Designing a helical minibinder against a Legionella nucleoside triphosphate pyrophosphatase

A protein surface that mixes oily and charged groups poses a chemical problem: a binder must cover the nonpolar side chains without stripping water from polar ones and leaving them unpartnered. The site considered here, on the nucleoside triphosphate pyrophosphatase of Legionella pneumophila, is such a surface, with helical leucines and isoleucines lying among charged residues and polar loops.

The target sequence is: MSKFLQQKPIILASSSTIRHKLMKSLGLDFLVVPSNCNEEEIKTRHNSDELVKLGITLAKIKALDVSQHYPEHYIIAADQLCIADKRVFNKPLNHQTAVSHLRELSGKQHQQIACLCIVKESKILWQYHETATLTLHHLSEKTIEAYLQAEKPYQSCGAYQYEGLGKWLFKEVQGSEDTILGLPLMPLVNALVNLKVVGI

The starting binder, 70 residues long, is: SREERTIERRLRHLRENLAEAQAELAAVRASGDQSENARGMIAMLEWLIRALQQIIRNNERRLAAVRRAQ

Predicted complex (target, then binder):
């Protein structure tokens, strides 16, 4: 249990290193228990109106999967969607795919949608989504190659890590950095206070 | 027992979630919408329903085991 204002036990149902860092930055004490959900099956092509619902559904199932084993914990789960032209850009996983993704996003606007939920005893207590809109510079092939060799962001949707060198790629950003990173902190903080997980 | 009541509460919540997903699937199918959006929604809801059903089965097995031990 945290010594700072925390009243209830928390689990982060995510293996994301950056989400872990964001949670630590709030002074929260929590366990990390990734879900066992197979997300591959539902990664089907969707049009834009259904993509928020997909992200929320993934966050919910991840939280419910973990919650079944931890009745006393408030489970925080999240999912992140990178969207351009009504399509989802998944993790590139390799250099060639990352090049292709950055070529397609180059000079264009895209969205990062963070989807969150909190579950306890398999009850969905809160769900939320927030969108950041990002516009890339027109990127030369030389710039794309230099960036990918330096950062190797193959586990990041959109083929960039905004928390690192990725800021250099963007002409304009609307939205919070926390949303781009996958865990909008202010909505989460307010939800935890409202649920009495943290006492003010 | 406290463990039995806890599992029962979880099952109630899970069954509510399942019923909601099933109702939504039925509504999409009844709409007659054949668009790619509608097909994607059906696939997602079918996956969600299967996932919820598995979690419910896990909790039903746990409840039965708890009841046998008492």
């Amino acid at each position: 249990m945290s010594k700072f204002l925390q009243q209830k036990p928390i689990i982060l149902a995510s293996s994301s290193t950056i989400r872990h860092k964001l949670m630590k930055s709030l002074g929260l004490d929590f366990l990390v228990v990734p879900s066992n959900c197979n997300e591959e099956e539902i990664k089907t092509r969707h049009n834009s109106d259904e993509l928020v619902k997909l992200g929320i559904t993934l966050a919910k199932i991840k939280a419910l999967d973990v919650s079944q084993h931890y009745p006393e914990h408030y489970i925080i789960a999240a999912d992140q969607l990178c969207i351009a032209d009504k399509r989802v850009f998944n993790k590139p996983l390799n250099h060639q795919t990352a090049v292709s993704h950055l070529r397609e996003l180059s000079g264009k606007q895209h969205q990062q949608i963070a989807c969150l939920c909190i579950v306890k005893e398999s009850k969905i207590l809160w769900q939320y989504h927030e969108t950041a809109t990002l516009t890339l510079h027109h990127l030369s092939e030389k710039t794309i190659e230099a960036y990918l060799q330096a950062e190797k962001p193959y586990q990041s949707c959109g083929a960039y890590q905004y928390e690192g060198l990725g800021k250099w790629l963007f002409k304009e950003v609307q939205g919070s950095e926390d949303t781009i990173l996958g865990l909008p902190l202010m909505p989460l903080v307010n939800a935890l206070v409202n649920l009495k997980v943290v006492g003010i | 027992s406290r463990e039995e009541r806890t599992i029962e509460r979880r099952l109630r919540h899970l069954r509510e979630n399942l019923a909601e997903a099933q109702a939504e699937l039925a509504a999409v199918r009844a709409s007659g919408d054949q668009s790619e959006n509608a097909r994607g929604m059906i696939a997602m809801l079918e996956w969600l329903i299967r996932a919820l059903q598995q979690i419910i089965r896990n909790n039903e097995r746990r409840l039965a085991a708890v009841r046998r031990a008492q």

All structures and all shifts in binding described here come from computation, not from experiment. Each candidate is made from the best design so far, called the parent sequence, and is compared with it.

The first candidate carries E24L/W47L. E24, on binder helix 1, forms a salt bridge with target K53, while W47, on helix 2, rests against target E41, I42, L58 and I61. For this binder, predicted association with the target is strongly disfavored relative to the parent sequence, and the changes are dropped. No reliable bound arrangement emerges, so there are no new contacts to interpret. Losing the charge pair, the broad indole ring or both could be responsible.

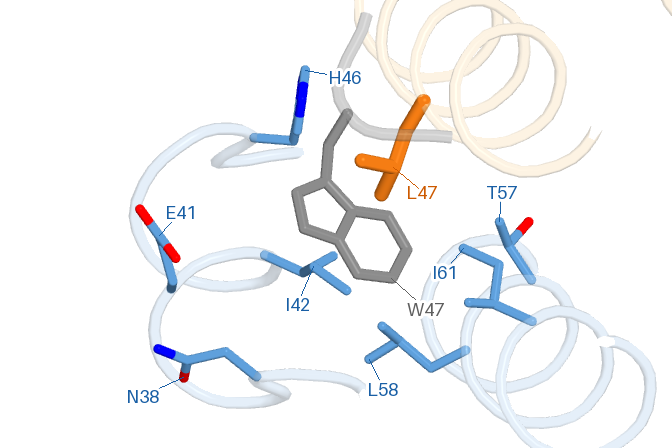
Binder change W47L, with the old side chain in gray, the new one in orange and target residues, including E41, I42, L58 and I61, in blue. Throughout, dashed lines are the polar contacts of just the one model drawn; only those that persist from model to model count as bonds in the text.

M44F/L48F places aromatic rings on helix 2, where M44 touches target K53, L54 and T57, and L48 touches target T57 and I61. Against the parent sequence, the computed outcome is negative for binding, and the pair is discarded. F48 keeps the leucine's partners, while F44 lies against target I42, H46, L54 and T57. A rigid ring may fit less well than a flexible methionine, but the effects of the two changes cannot be separated.

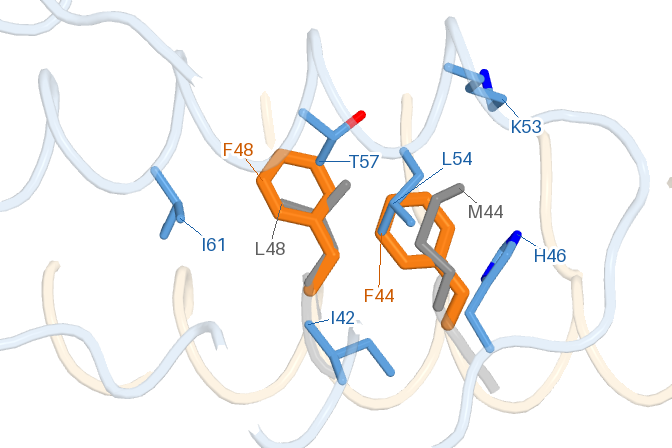
Binder changes M44F/L48F beside target I42, H46, K53, L54, T57 and I61.

E36S/R62K alters both ends of helix 2. E36 pairs with target R45, and R62 lies against target Q68, hydrogen bonding to its backbone and to target H69. With these changes in place, modelled binding is about the same as for the parent sequence, which is retained. S36 only grazes target N47, and K62 keeps just the bond to H69. The lost salt bridge may be worth little because water competes for exposed charges.

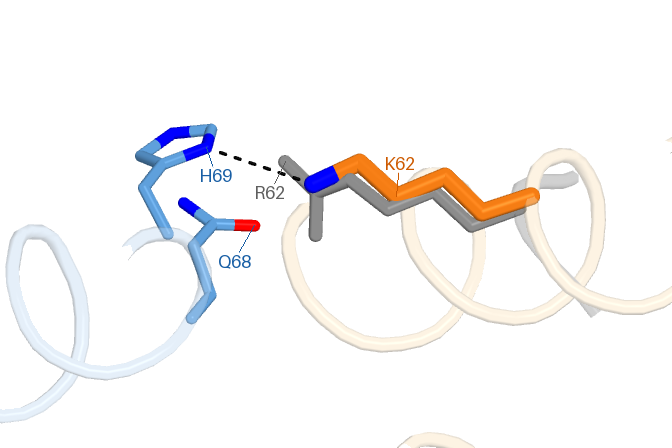
Binder change R62K beside target Q68 and H69.

R2N/W47R replaces a helix 1 arginine paired with target E72, along with the tryptophan covering target I42, L58 and I61. The expected effect on affinity is severely detrimental, and neither change is kept. N2 has no stable partner. R47 touches target C37 and I42 and bonds to the backbone of target N38, but loses L58 and I61. A charged side chain is probably a poor cover for this nonpolar patch, although R2N may contribute.

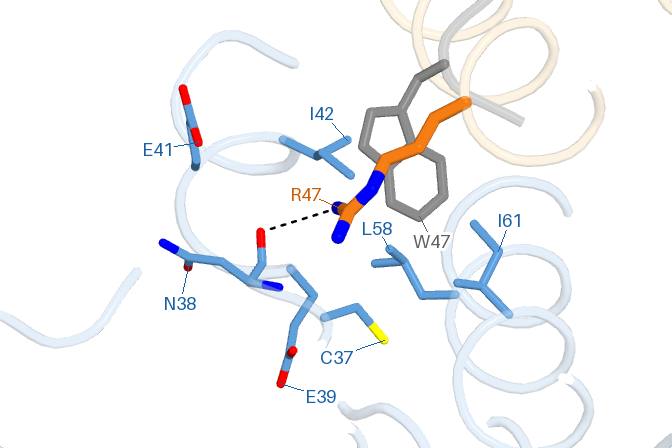
Binder change W47R among target C37, N38, I42, L58 and I61.

R50Y/N58L changes two polar residues on helix 2: R50 forms a salt bridge with target E41, and N58 hydrogen bonds to target Q68. Introduced into the parent sequence, the pair produces a large predicted loss in binding and is set aside. Y50 finds no lasting contact, the new leucine merely brushes Q68, and the bridge from binder E24 to target K53 also disappears. Polar interactions seem to have been surrendered for little packing in return.

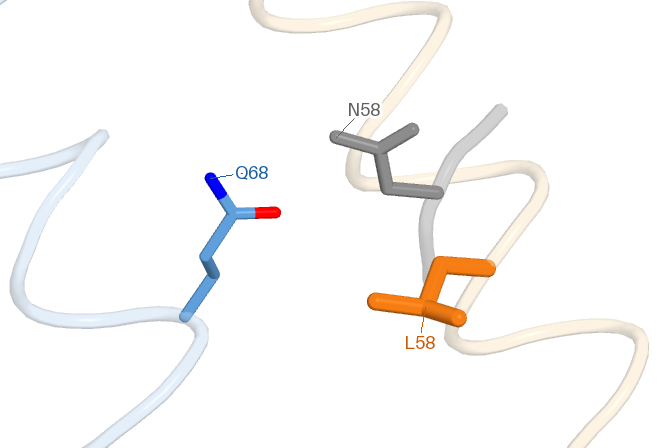
Binder change N58L beside target Q68.

R2E/R62M replaces the arginine paired with target E72 and the one bonded to target Q68 and H69. For this binder, computed association is on par with the parent sequence, which stays. E2 makes no steady contact, and M62 only skims its predecessor's partners. Both arginines appear dispensable, which suggests that W47R was the main cause of the loss with R2N/W47R.

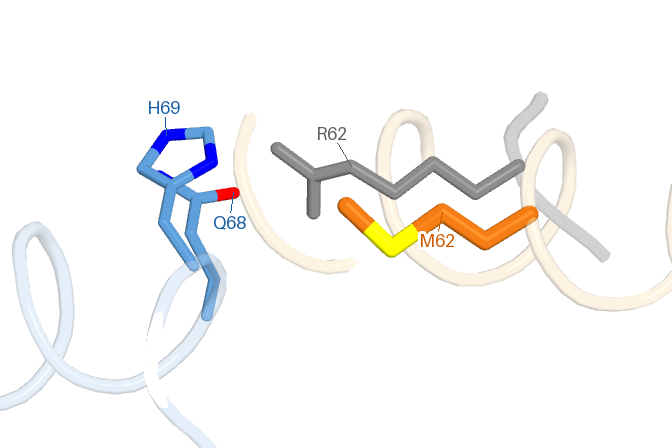
Binder change R62M beside target Q68 and H69.

G40D adds a side chain on helix 2 where glycine scarcely reaches target H46. Compared with the parent sequence, the computed outcome is positive for binding, and this candidate becomes the parent. D40 nestles against the target loop of H46, N47 and S48, hydrogen bonding to the backbone of N47 and S48 and to the S48 side chain. A short carboxylate is a good acceptor for backbone amides and hydroxyls, which plausibly explains the gain from this single change.

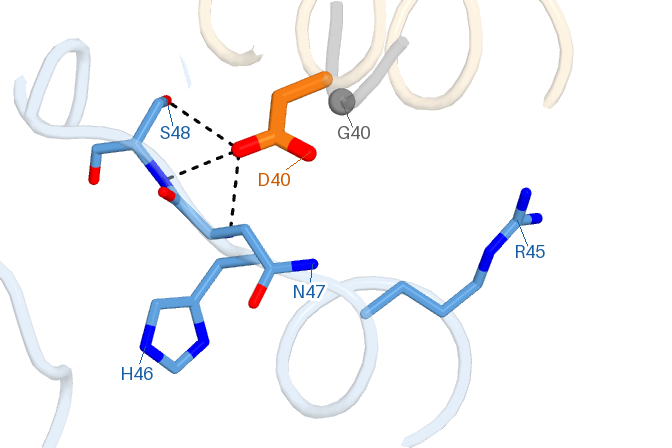
Binder change G40D beside target R45, H46, N47 and S48.

N17M/W47Y alters both helices. N17 now bonds to the backbone of target S122, and W47 still lies on target E41, I42, L58 and I61. With these changes in place, predicted binding is weaker than for the parent sequence, so they are dropped. M17 touches target L64, while Y47 keeps I42, L58 and I61 and bonds to the backbone of target N38. The smaller ring may replace tryptophan only partly, though the lost N17 bond could also matter.

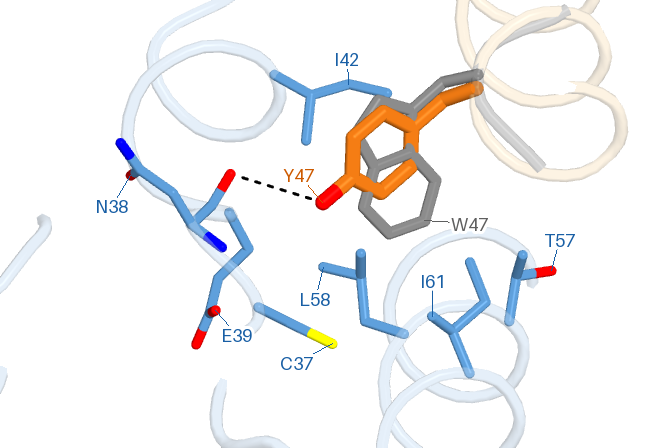
Binder change W47Y among target N38, I42, T57, L58 and I61.

R62S shortens the residue that hydrogen bonds to target H69 and the backbone of target Q68. No effect on affinity is expected, and the parent sequence stands. S62 makes no persistent contact, so this isolated change suggests that the arginine's bonds at the edge of the interface add little.

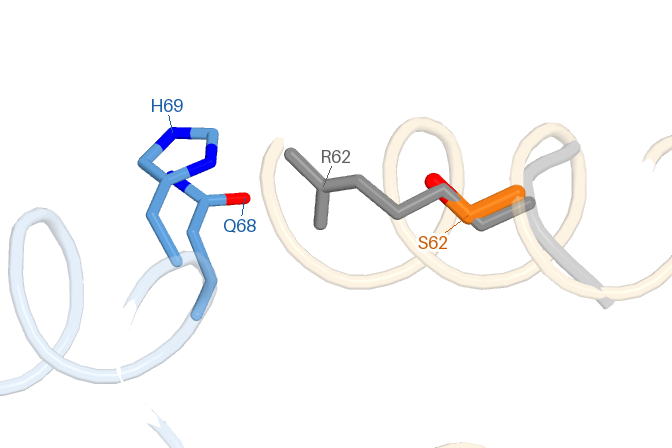
Binder change R62S beside target Q68 and H69.

R10H/E36H introduces a histidine into each helix. In the current parent, R10 leans on target E121 and E36 on target N47. The pair produces a gain in modelled binding and is carried forward. H10 sits against target Q68, E121 and S122 and hydrogen bonds to S122, whereas H36 hardly touches N47. Binder N59 also gains a bond to Q68. The contacts point toward a better fit at position 10, but neither change is tested alone.

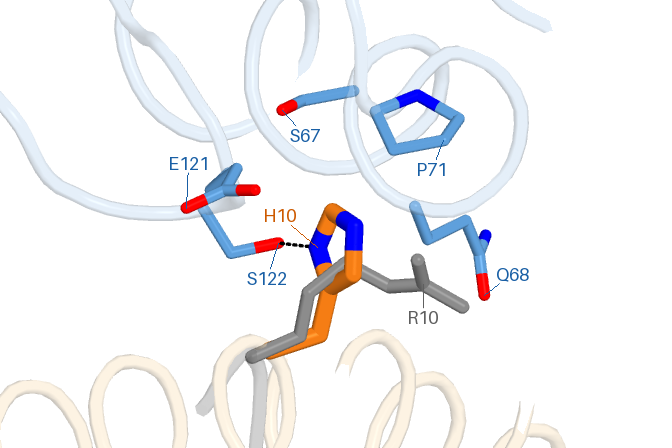
Binder change R10H among target S67, Q68, P71, E121 and S122.

H36S/D40G replaces a histidine in light contact with target N47 and the aspartate bonded to target N47 and S48. For this binder, predicted association is level with the parent sequence, which keeps H36 and D40. Both new residues only graze the loop, and the aspartate's hydrogen bonds are gone. Given the earlier gain from G40D, the contacts do not explain this result. The value of D40 may depend on the surrounding sequence, or S36 may compensate.

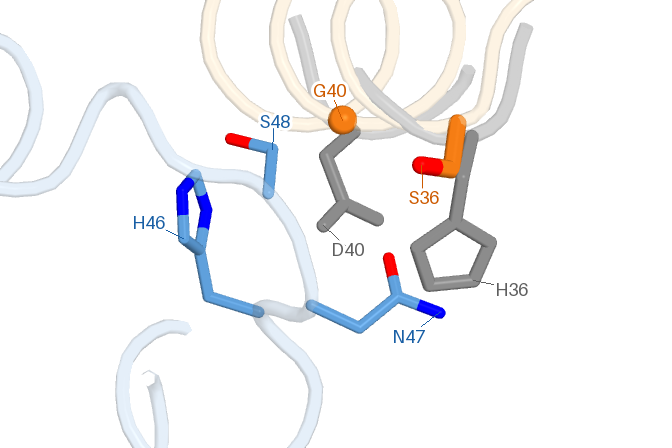
Binder changes H36S/D40G beside target H46, N47 and S48.

N37S/L48E acts on helix 2, where N37 now touches target S48 and L48 rests on target T57 and I61. Against the parent sequence, the computed outcome is slightly positive for binding, and both changes are adopted. S37 lightly brushes target S48, D49 and E50. E48 preserves the leucine's contacts and adds a salt bridge with target K60. Glutamate may suit this border because its methylene groups can pack while its tip reaches the lysine, although N37S may share the credit.

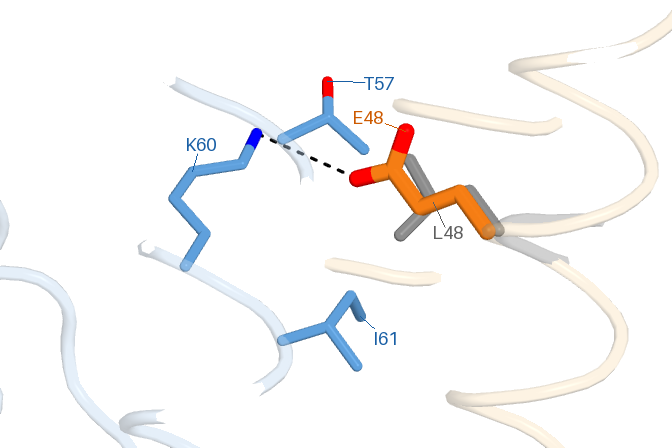
Binder change L48E beside target T57, K60 and I61.

E48Y/I55F replaces that glutamate, with its contacts to target T57, K60 and I61, and an isoleucine lying on target L64, D65 and Q68. With both rings in place, modelled binding is about the same as for the parent sequence, which is retained. Y48 keeps T57 and I61 without the salt bridge, and F55 keeps the isoleucine's partners. The bridge therefore seems optional, unless F55 offsets its loss. Tolerance of a ring at position 48 also hints that M44F was the costlier half of M44F/L48F.

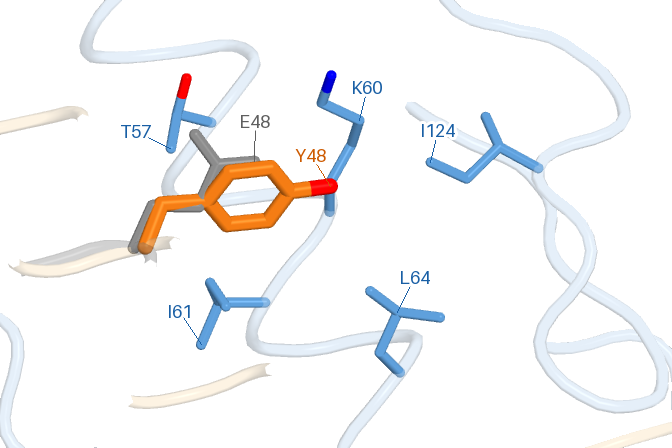
Binder change E48Y among target T57, K60, I61, L64 and I124.

H10M/H13N alters helix 1. H10 contacts target Q68, E121 and S122, while H13 bonds to the E121 backbone and touches target S122 and K123. The expected effect on affinity is negligible, and the parent sequence is unchanged. N13 reproduces the contacts of H13, and M10 lies against target P71, E121 and S122 without a hydrogen bond. Packing by a largely uncharged side chain may thus matter more at position 10 than that particular bond.

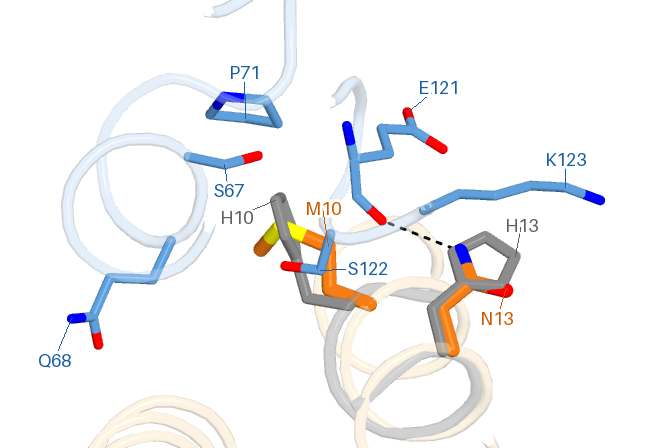
Binder changes H10M/H13N among target Q68, P71, E121, S122 and K123.

The best design overall carries R10H/E36H/N37S/G40D/L48E. It is predicted to bind far better than the starting binder, and its interface is modelled with confidence.

Its sequence is: SREERTIERHLRHLRENLAEAQAELAAVRASGDQSHSARDMIAMLEWEIRALQQIIRNNERRLAAVRRAQ

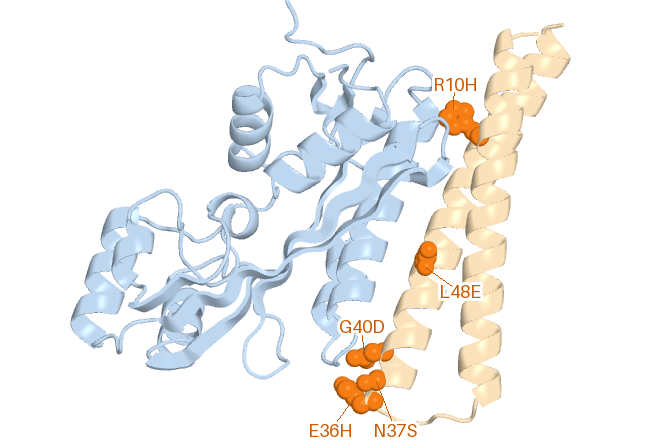
The whole final complex, with the target in pale blue, the binder in pale orange and the side chains that differ from the start as orange spheres.

The predictions favor a binder whose second helix covers target I42, L54, T57, L58, I61 and L64 with tryptophan at position 47, methionine at 44 and nonpolar residues at 51, 52 and 55. Around this core, they favor a residue at binder position 48 that can pack, with glutamate also reaching target K60, and histidine or methionine at 10 against target E121 and S122. Aspartate at binder position 40 suits the target loop from H46 to S48, though its benefit is not evident in every background.

Binder positions 2, 36 and 62 appear tolerant of substitution. The changes to avoid, each seen only in pairs, are replacing W47, installing phenylalanine at both 44 and 48, and trading R50 and N58 together for more hydrophobic residues that scarcely reach the target.